# Designing a minibinder for a Bacillota NUDIX hydrolase

The target was a NUDIX hydrolase from Bacillota, or possibly one domain of it. Enzymes of this family typically cleave nucleoside diphosphates linked to another group.

Target sequence: MKEISAGGVVFNSKKILLLRKFNGGWVLPKGHVKKGEKYSETALREVKEESGINAKLGQYIDSIEYQYFNFRKMKKSHKTVHWFTMYSTDMEFIPLEEEGFNEARYVETEKALKFLIHNNEKTIIKKAIELIGEGEQ

The starting design was a 68-residue minibinder: MKIQLEFDFTKQEAKEKPELQVLALYAAALNGNKTPPSSLLASLSPERRKKFMEKMKIVIKALKEDAQ

Predicted starting complex, target first:
Amino acid sequence: MKEISAGGVVFNSKKILLLRKFNGGWVLPKGHVKKGEKYSETALREVKEESGINAKLGQYIDSIEYQYFNFRKMKKSHKTVHWFTMYSTDMEFIPLEEEGFNEARYVETEKALKFLIHNNEKTIIKKAIELIGEGEQ
Amino acid sequence: MKIQLEFDFTKQEAKEKPELQVLALYAAALNGNKTPPSSLLASLSPERRKKFMEKMKIVIKALKEDAQ
């Protein structure tokens, strides 16, 4: 029951794209890798699908593997998420309400670290900032 | 926290099955070593409370396994 997903840390200047779930939680955009899809393709597709944002691919950040309780299956599951930096100036948000996202927003980095409900996503943001600081172009 | 809790139901699904949202709130409180509000169960019909109890047994078992 190992799930493979990919997602993006989308920068708009010094702000990061976050999605708000209808129950109030803030998360990074991510979703399941489709058969035959590269991780980077999944990450870009999921950012577009979940937020409406067109982004340009940046760098691979890292993969995070974790165990979580899946309320749909009513059991523990395992997930690996491959994370990428991305860049966008697009502000035409279309949050994917069918999947429970009711808001998309660019959030200042310090506030994003406070808003995010999952610690592993806070870790990925910190790694993303370190990467762009070293390769700043 | 030993295990991440992910509640990914849509707004419509939560409206149709309110015991799932109550379940997620109870699970989050227990995972944080807090007492869940007793008023949450009072909001459910007797039929929905039964479904909540069935599912909560599974959640408690999962949380106990991660405490070790």
């Amino acid at each position: 029951m190992k799930e493979i997903s990919a997602g993006g840390v989308v920068f708009n200047s010094k702000k990061i794209l976050l999605l708000r779930k209808f129950n109030g939680g803030w998360v990074l955009p991510k979703g399941h890798v489709k058969k035959g899809e590269k991780y980077s393709e999944t990450a870009l597709r999921e950012v577009k699908e979940e937020s409406g944002i067109n982004a340009k691919l940046g760098q691979y950040i890292d993969s995070i593997e974790y165990q979580y309780f899946n309320f749909r299956k009513m059991k523990k599951s395992h997930k690996t998420v491959h994370w990428f930096t991305m860049y966008s100036t697009d502000m035409e948000f279309i949050p994917l309400e069918e999947e429970g996202f009711n808001e998309a927003r660019y959030v200042e980095t310090e506030k994003a670290l406070k808003f995010l409900i999952h610690n592993n996503e806070k870790t990925i943001i910190k790694k993303a900032i370190e990467l762009i600081g070293e390769g700043e172009q | 926290m030993k295990i991440q809790l992910e509640f990914d139901f849509t707004k419509q699904e939560a409206k149709e099955k309110p015991e799932l949202q109550v379940l997620a709130l109870y699970a989050a409180a227990l995972n944080g070593n807090k007492t869940p509000p007793s008023s949450l169960l009072a909001s459910l019909s007797p039929e929905r409370r039964k479904k909540f109890m069935e599912k909560m047994k599974i959640v408690i078992k999962a949380l106990k396994e991660d405490a070790q």

The site on the target centered on an aromatic-rich strand, including Y66, Y68 and F69, and the loop bearing F71 and R72. Nearby lay the target's F22, N23, M74, K76, K79, H118 and N120, and an acidic loop from E97 to E99. The binder laid a short strand alongside the target's strand, with a loop and helices covering the surrounding surface.

Every structure and outcome here was computed, and none was measured. Each variant was made from the running best and compared with it, and the substituted positions are always the binder's.

1. The first variant combined F to I at position 7, D to L at position 8, T to F at position 10 and K to R at position 55. F7 had touched the target's F22, N23 and F71, while D8 formed a salt bridge with its R72, T10 lay against its E98 and K55 against its M74. Together, the substitutions were predicted to destabilize the complex severely, and the starting design remained the running best. No reliable bound structure emerged. Losing an aromatic ring and a charge pair from one loop may have contributed.

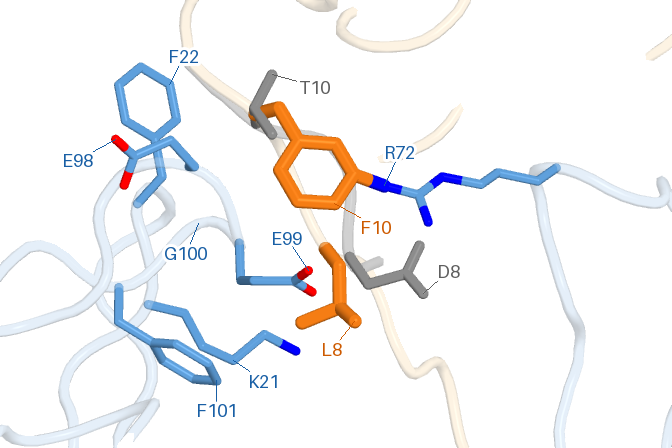
T to F at position 10 and D to L at position 8 near the target's F22, R72 and E98, with old side chains in gray, new ones in orange and target residues in blue. Throughout, dashed lines are the polar contacts of just the one model drawn; only those that persist from model to model count as bonds in the text.

2. A to F at position 24, in the second helix, replaced a side chain that only grazed the target's F71. This variant was expected to be a stronger binder and became the running best. The new ring packed against F71, probably burying hydrophobic surface that a methyl group could hardly reach. With no other substitution present, the gain belonged to this position.

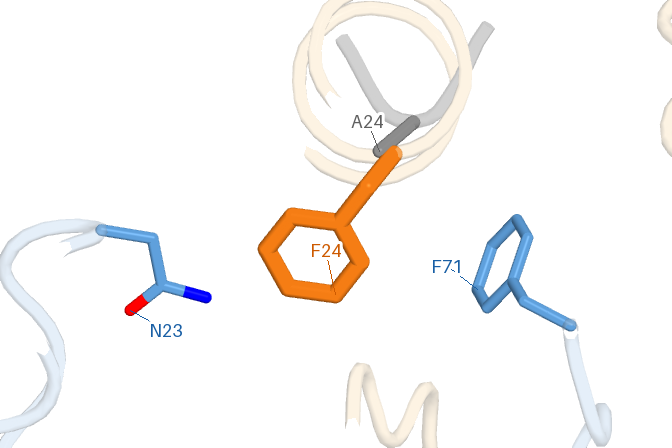
A to F at position 24, with the target's N23 and F71.

3. Next came L to Q at position 5, D to W at position 8, T to N at position 10 and K to L at position 11. The old residues had contacted the target's F71, R72, E98 and F22, respectively, with D8 holding R72 by both a salt bridge and a backbone hydrogen bond. A much weaker binder was expected, and the set was dropped. The model found no dependable placement. A polar amide may suit F71 poorly, and tryptophan cannot form a salt bridge, but neither effect was tested alone.

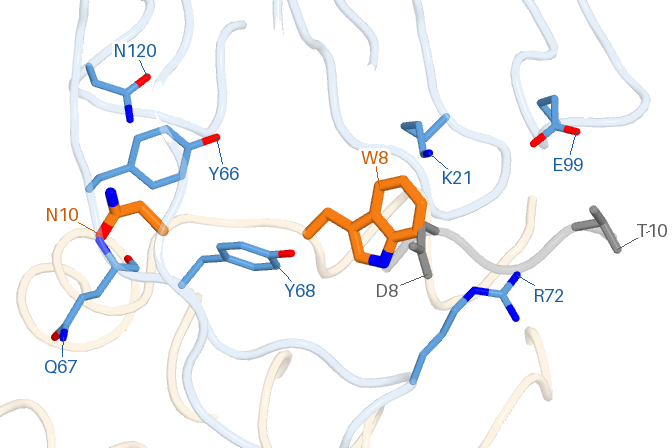
D to W at position 8 and T to N at position 10, overlaid on the earlier design's pose near the target's K21, R72 and E99.

4. K to E at position 64 reversed a charge in the fourth helix, at a residue with no consistent target contact. Predicted binding was essentially unchanged, so the running best kept its lysine. The glutamate made no lasting contact either, which probably explains why the charge mattered so little.

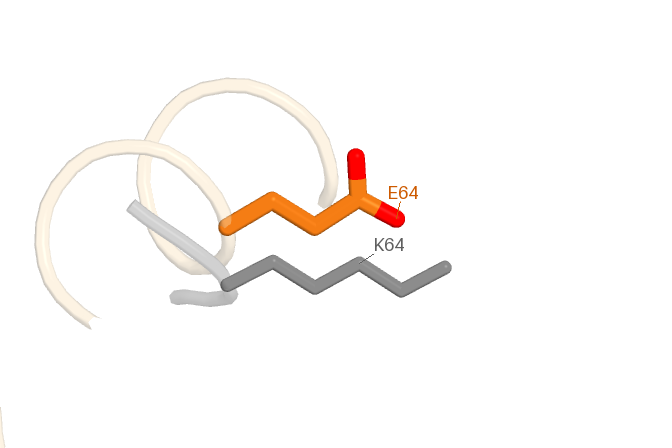
K to E at position 64, with no target residue close enough to draw.

5. Q to P at position 4 altered the binder's strand. The glutamine had packed against the target's Y66, Y68 and H118, hydrogen-bonded to its N120 and paired through the backbone with its F69. The substitution was predicted to destabilize the complex and was not kept. Proline preserved the tyrosine contacts and the backbone bond to F69, but lost H118 and N120, and the binder's I3 slipped off the target's Y68. The reach and polar tip of glutamine seemed to matter, though proline's rigidity may also have strained the strand.

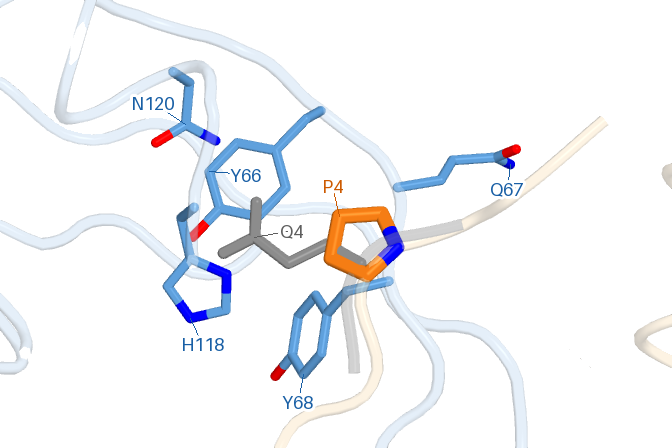
Q to P at position 4, with the target's Y66, Y68, H118 and N120.

6. This variant carried T to L at position 10, K to A at position 11, A to G at position 62 and D to Y at position 66. T10, K11 and A62 had rested on the target's E98, F22 and F69, respectively, and D66 had formed a salt bridge with its K76. The result was expected to be a weaker binder, leaving the running best in place. L10 lay against the target's E99, A11 and G62 only brushed the surface, and the new tyrosine packed on the target's Q67 and K76 without a charge pair. The binder's D8 also lost its salt bridge and backbone bond to the target's R72. Several small losses probably added up.

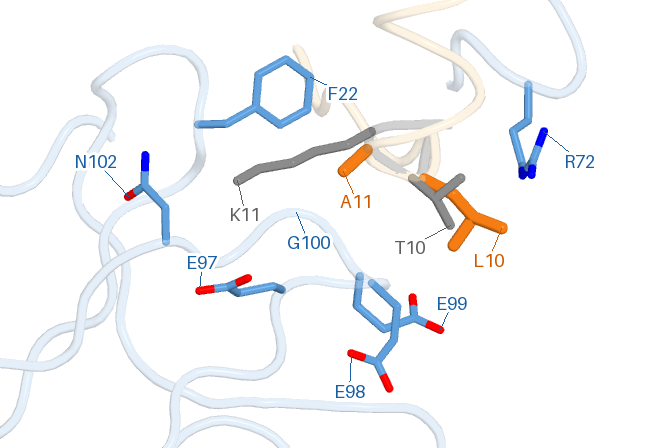
T to L at position 10 and K to A at position 11, with the target's F22, E97, E98 and E99.

7. The substitutions here were I to A at position 3, D to N at position 8, E to H at position 13 and A to V at position 27. I3 had packed on the target's Y68, F69 and K76, D8 and E13 had both formed salt bridges with its R72, and A27 had touched its F71. The combination was predicted to destabilize the complex sharply and was discarded. No convincing pose was available to inspect. Removing both acidic partners of R72 while trimming the hydrophobic side chain at position 3 was a plausible cause.

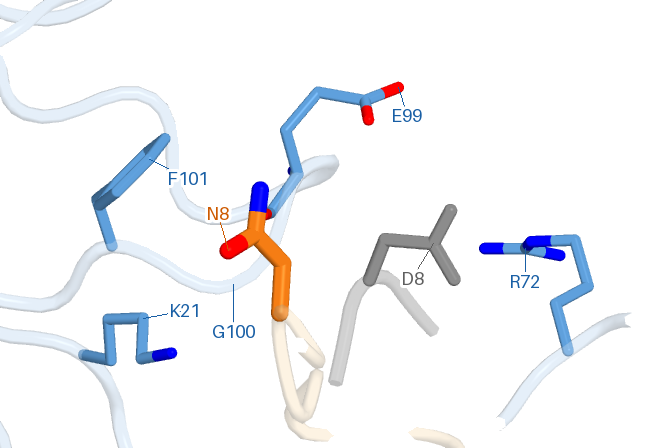
D to N at position 8, with the target's K21, R72 and F101.

8. E to I at position 6 came with F to Q at position 9, A to F at position 27 and I to V at position 58. E6 had hydrogen-bonded to the target's Y66, packed on its Y66 and Y68, and formed a salt bridge with its K79. F9 had touched the target's F71 and R72, A27 its F71, and I58 its F69 and M74. This variant was expected to bind far more weakly and was set aside. Its placement was uncertain, but isoleucine could not supply the polar bonds of E6, and a ring at position 27 may have crowded the interface.

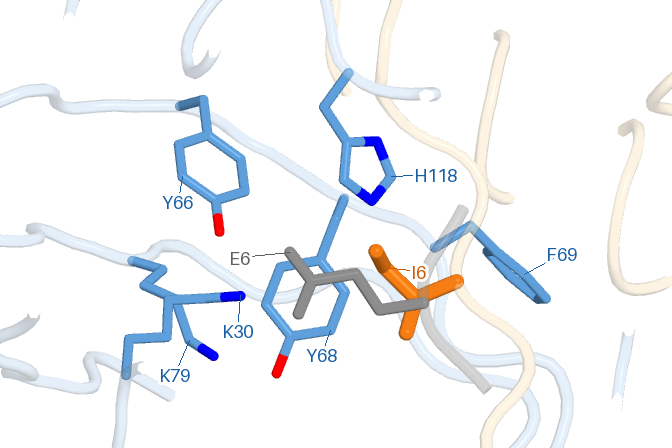
E to I at position 6, with the target's Y66, Y68 and K79.

9. L to Q at position 5 and K to R at position 55 returned, joined by K to Y at position 11 and E to Q at position 65. L5, K55 and K11 had packed on the target's F71, M74 and F22, respectively, while E65 paired with its K76. The prediction was a heavily destabilized complex, so nothing was carried forward. The model could not settle on a bound arrangement. Both variants with glutamine at position 5 fared this way, suggesting that a hydrophobic residue belongs there, although other substitutions accompanied it each time.

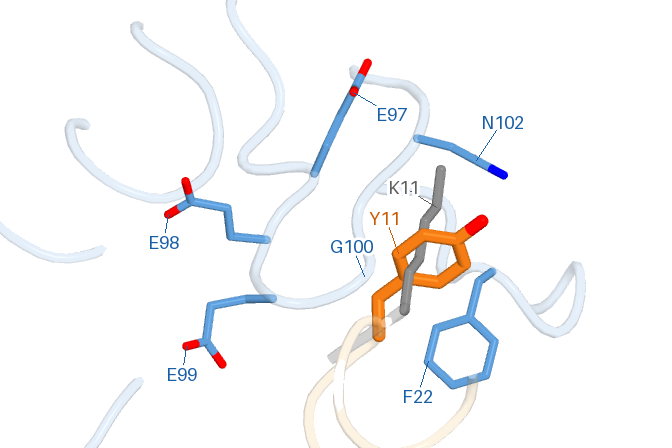
K to Y at position 11, with the target's F22, E97, E98 and E99.

10. This variant joined I to L at position 3, L to V at position 20, L to A at position 23 and N to G at position 33. I3 had contacted the target's Y68, F69 and K76, and L23 its F71 and M74, while L20 and N33 had no persistent contact. The set was predicted to stabilize the complex, and all four entered the running best. L3 added the target's Q67, V20 reached its F71, A23 only skimmed that ring, and G33 stayed clear. Elsewhere, E6 gained a backbone hydrogen bond with the target's F71, V59 packed on F71, and T10 reached its E99. These gains came despite weakened or lost contacts from F7 to the target's F22, A27 to its F71 and D66 to its K76. The binder may have reseated around F71 with better strand pairing, but no single substitution could be credited.

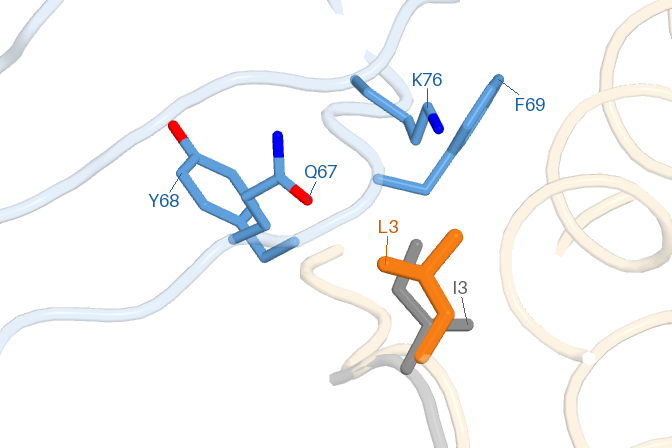
I to L at position 3, with the target's Q67, Y68, F69 and K76.

11. E to H at position 6 was combined with L to V at position 25, A to K at position 27 and E to V at position 65. E6 and E65 had formed salt bridges with the target's K79 and K76, respectively. A27 had been at the edge of its F71, and L25 had no regular contact. A far weaker binder was expected, and the running best stood. There was no trustworthy pose, but removing acids that faced lysines, while adding a positive charge near F71, probably made a poor match.

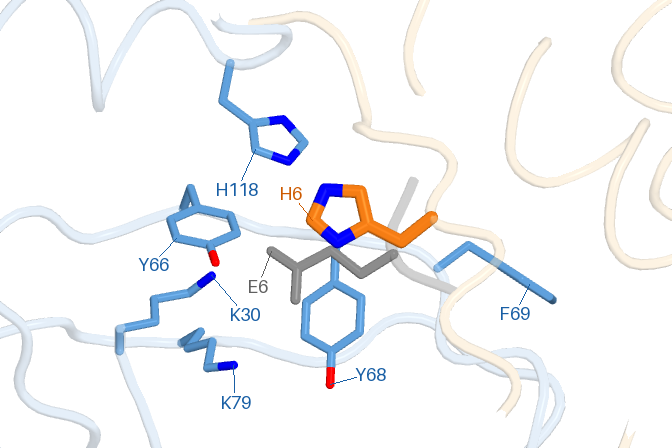
E to H at position 6, with the target's Y66, Y68 and K79.

12. The next set was D to T at position 8, F to P at position 9, A to I at position 14 and K to A at position 57. D8 had held the target's R72 by a salt bridge and a backbone bond, F9 had packed on R72, and A14 on its F22. K57 had no stable contact. Expected to be a stronger binder, this variant became the running best. T8 gave up the salt bridge but kept the backbone bond and nestled against the target's K21, G100 and F101. P9 touched its N23, I14 packed on its F22, and F7 gained a backbone bond to N23, while T10 left its E99. A refitted, perhaps stiffer loop could explain the gain. The charge at position 8 was dispensable here, so its loss alone may not explain the earlier setbacks.

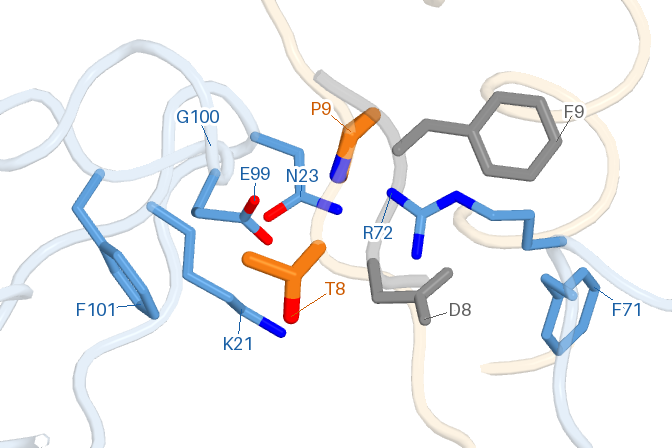
D to T at position 8 and F to P at position 9, with the target's K21, N23, R72, G100 and F101.

13. Q to H at position 4 accompanied V to L at position 20, F to Y at position 24 and K to E at position 55. Q4 had packed on the target's Y66, Y68 and H118 and hydrogen-bonded to its H118 and N120. V20 and F24 had touched its F71, and K55 its M74. These substitutions were predicted to destabilize the complex and were not retained. L20, Y24 and E55 kept the same partners, and E6 and I14 added packing on the target's Y66 and N23, respectively. H4, however, lost H118 and N120 just as proline had, making it the likeliest, though unproven, cause.

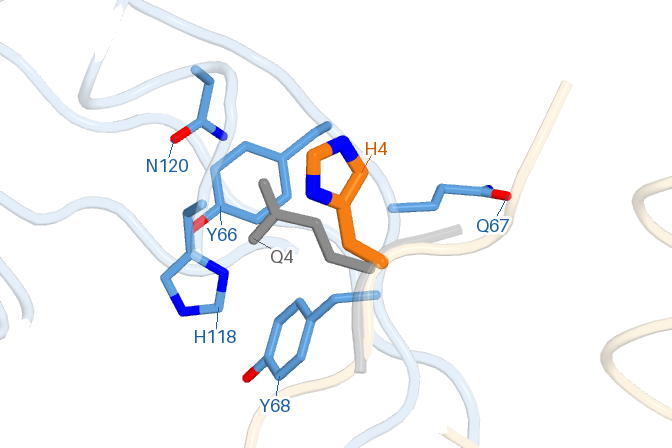
Q to H at position 4, with the target's Y66, Y68, H118 and N120.

14. Q to N at position 4 was tried with K to E at position 11, I to F at position 14 and E to M at position 65. Q4 had bonded to the target's H118 and N120, K11 and I14 had both packed on its F22, and E65 had paired with its K76. Binding was expected to be much weaker, so the running best was unchanged. No credible complex was modelled. Asparagine may have been too short to stand in for glutamine, and glutamate at position 11 may have been repelled by the target's acidic loop.

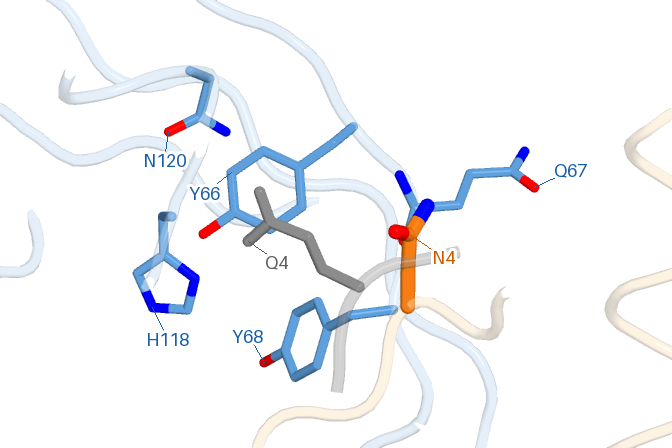
Q to N at position 4, with the target's Y66, Y68, H118 and N120.

15. F to L at position 24 exchanged the ring that packed on the target's F71 for an aliphatic side chain. The complex was predicted to be about as stable as before, and phenylalanine stayed. Leucine still packed on F71, and I14 picked up a contact with the target's N23. Hydrophobic bulk therefore seemed to matter more here than aromaticity.

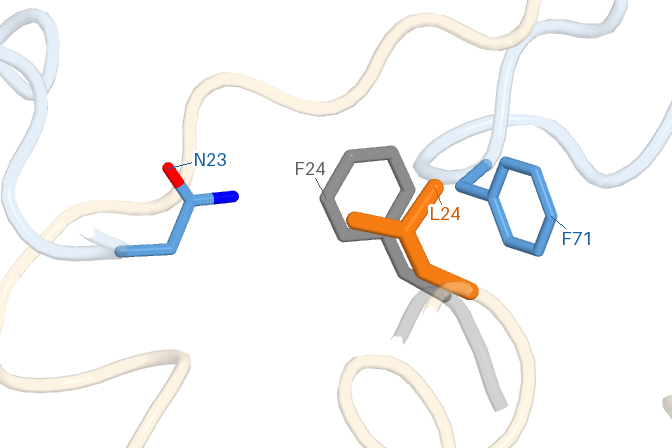
F to L at position 24, with the target's N23 and F71.

16. This variant brought together E to M at position 6, T to R at position 8, P to D at position 9 and F to M at position 24. E6 had bonded to the target's Y66 and K79, T8 had sat against its K21, G100 and F101, P9 against its N23, and F24 against its F71. Substantial destabilization of the complex was predicted, and the set was dropped. The binding mode was unresolved. Methionine could not replace the polar bonds of E6, and arginine may have been too large and too positive beside the target's K21 and R72.

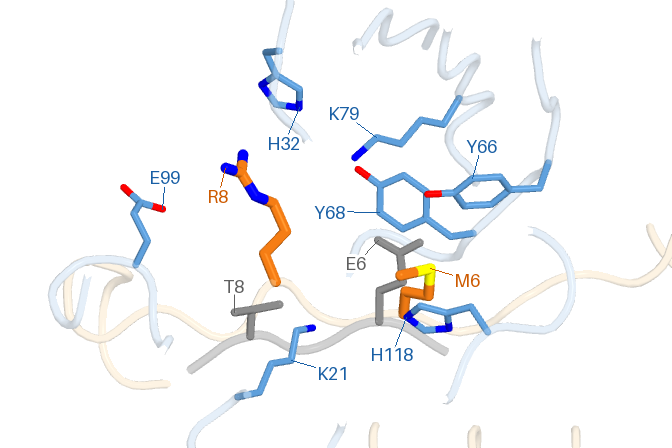
E to M at position 6 and T to R at position 8, with the target's K21, Y66, Y68 and K79.

The overall best was variant 12, which also carried the substitutions of variants 2 and 10. It was expected to be a far stronger binder than the starting design, and its interface was modelled with confidence.

Final sequence: MKLQLEFTPTKQEIKEKPEVQVAFLYAAALNGGKTPPSSLLASLSPERRKKFMEKMAIVIKALKEDAQ

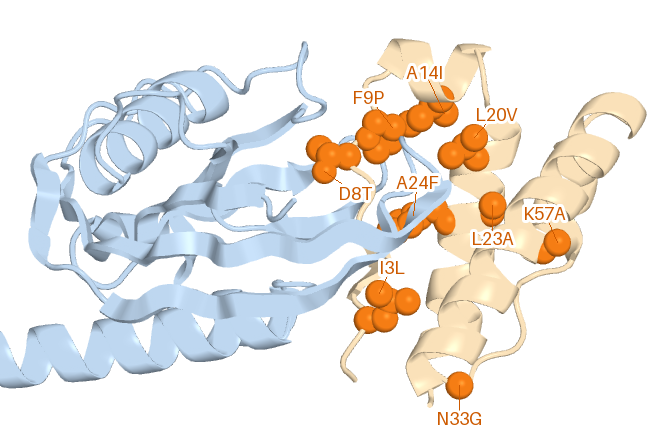
The final complex, with the target in pale blue, the binder in pale orange and side chains that differ from the start as orange spheres.

Against this target, the predictions favored a binder strand paired with the backbone of the target's F69 and F71. Glutamine at position 4 reached the target's H118 and N120, and glutamate at position 6 engaged its Y66 and K79. Every replacement at either position came with weaker predicted binding, though only proline at position 4 was tested alone.

They also favored hydrophobic cover for the target's F71, supplied by the binder's L5, F7, V20, V59 and a bulky residue at position 24, where phenylalanine and leucine served about equally. The binder's L3, I58, V59 and A62 covered the target's F69, while K11 and I14 lay on its F22. The favored loop had compact threonine and proline at positions 8 and 9, and the acids at positions 13 and 65 paired with the target's R72 and K76.

The predictions argued against a polar residue at position 5, anything larger than alanine at position 27, bulky residues at position 8, and removal of the acids at positions 6, 13 and 65. Those cautions came from combined substitutions, so they were less certain than the lessons from positions 4 and 24.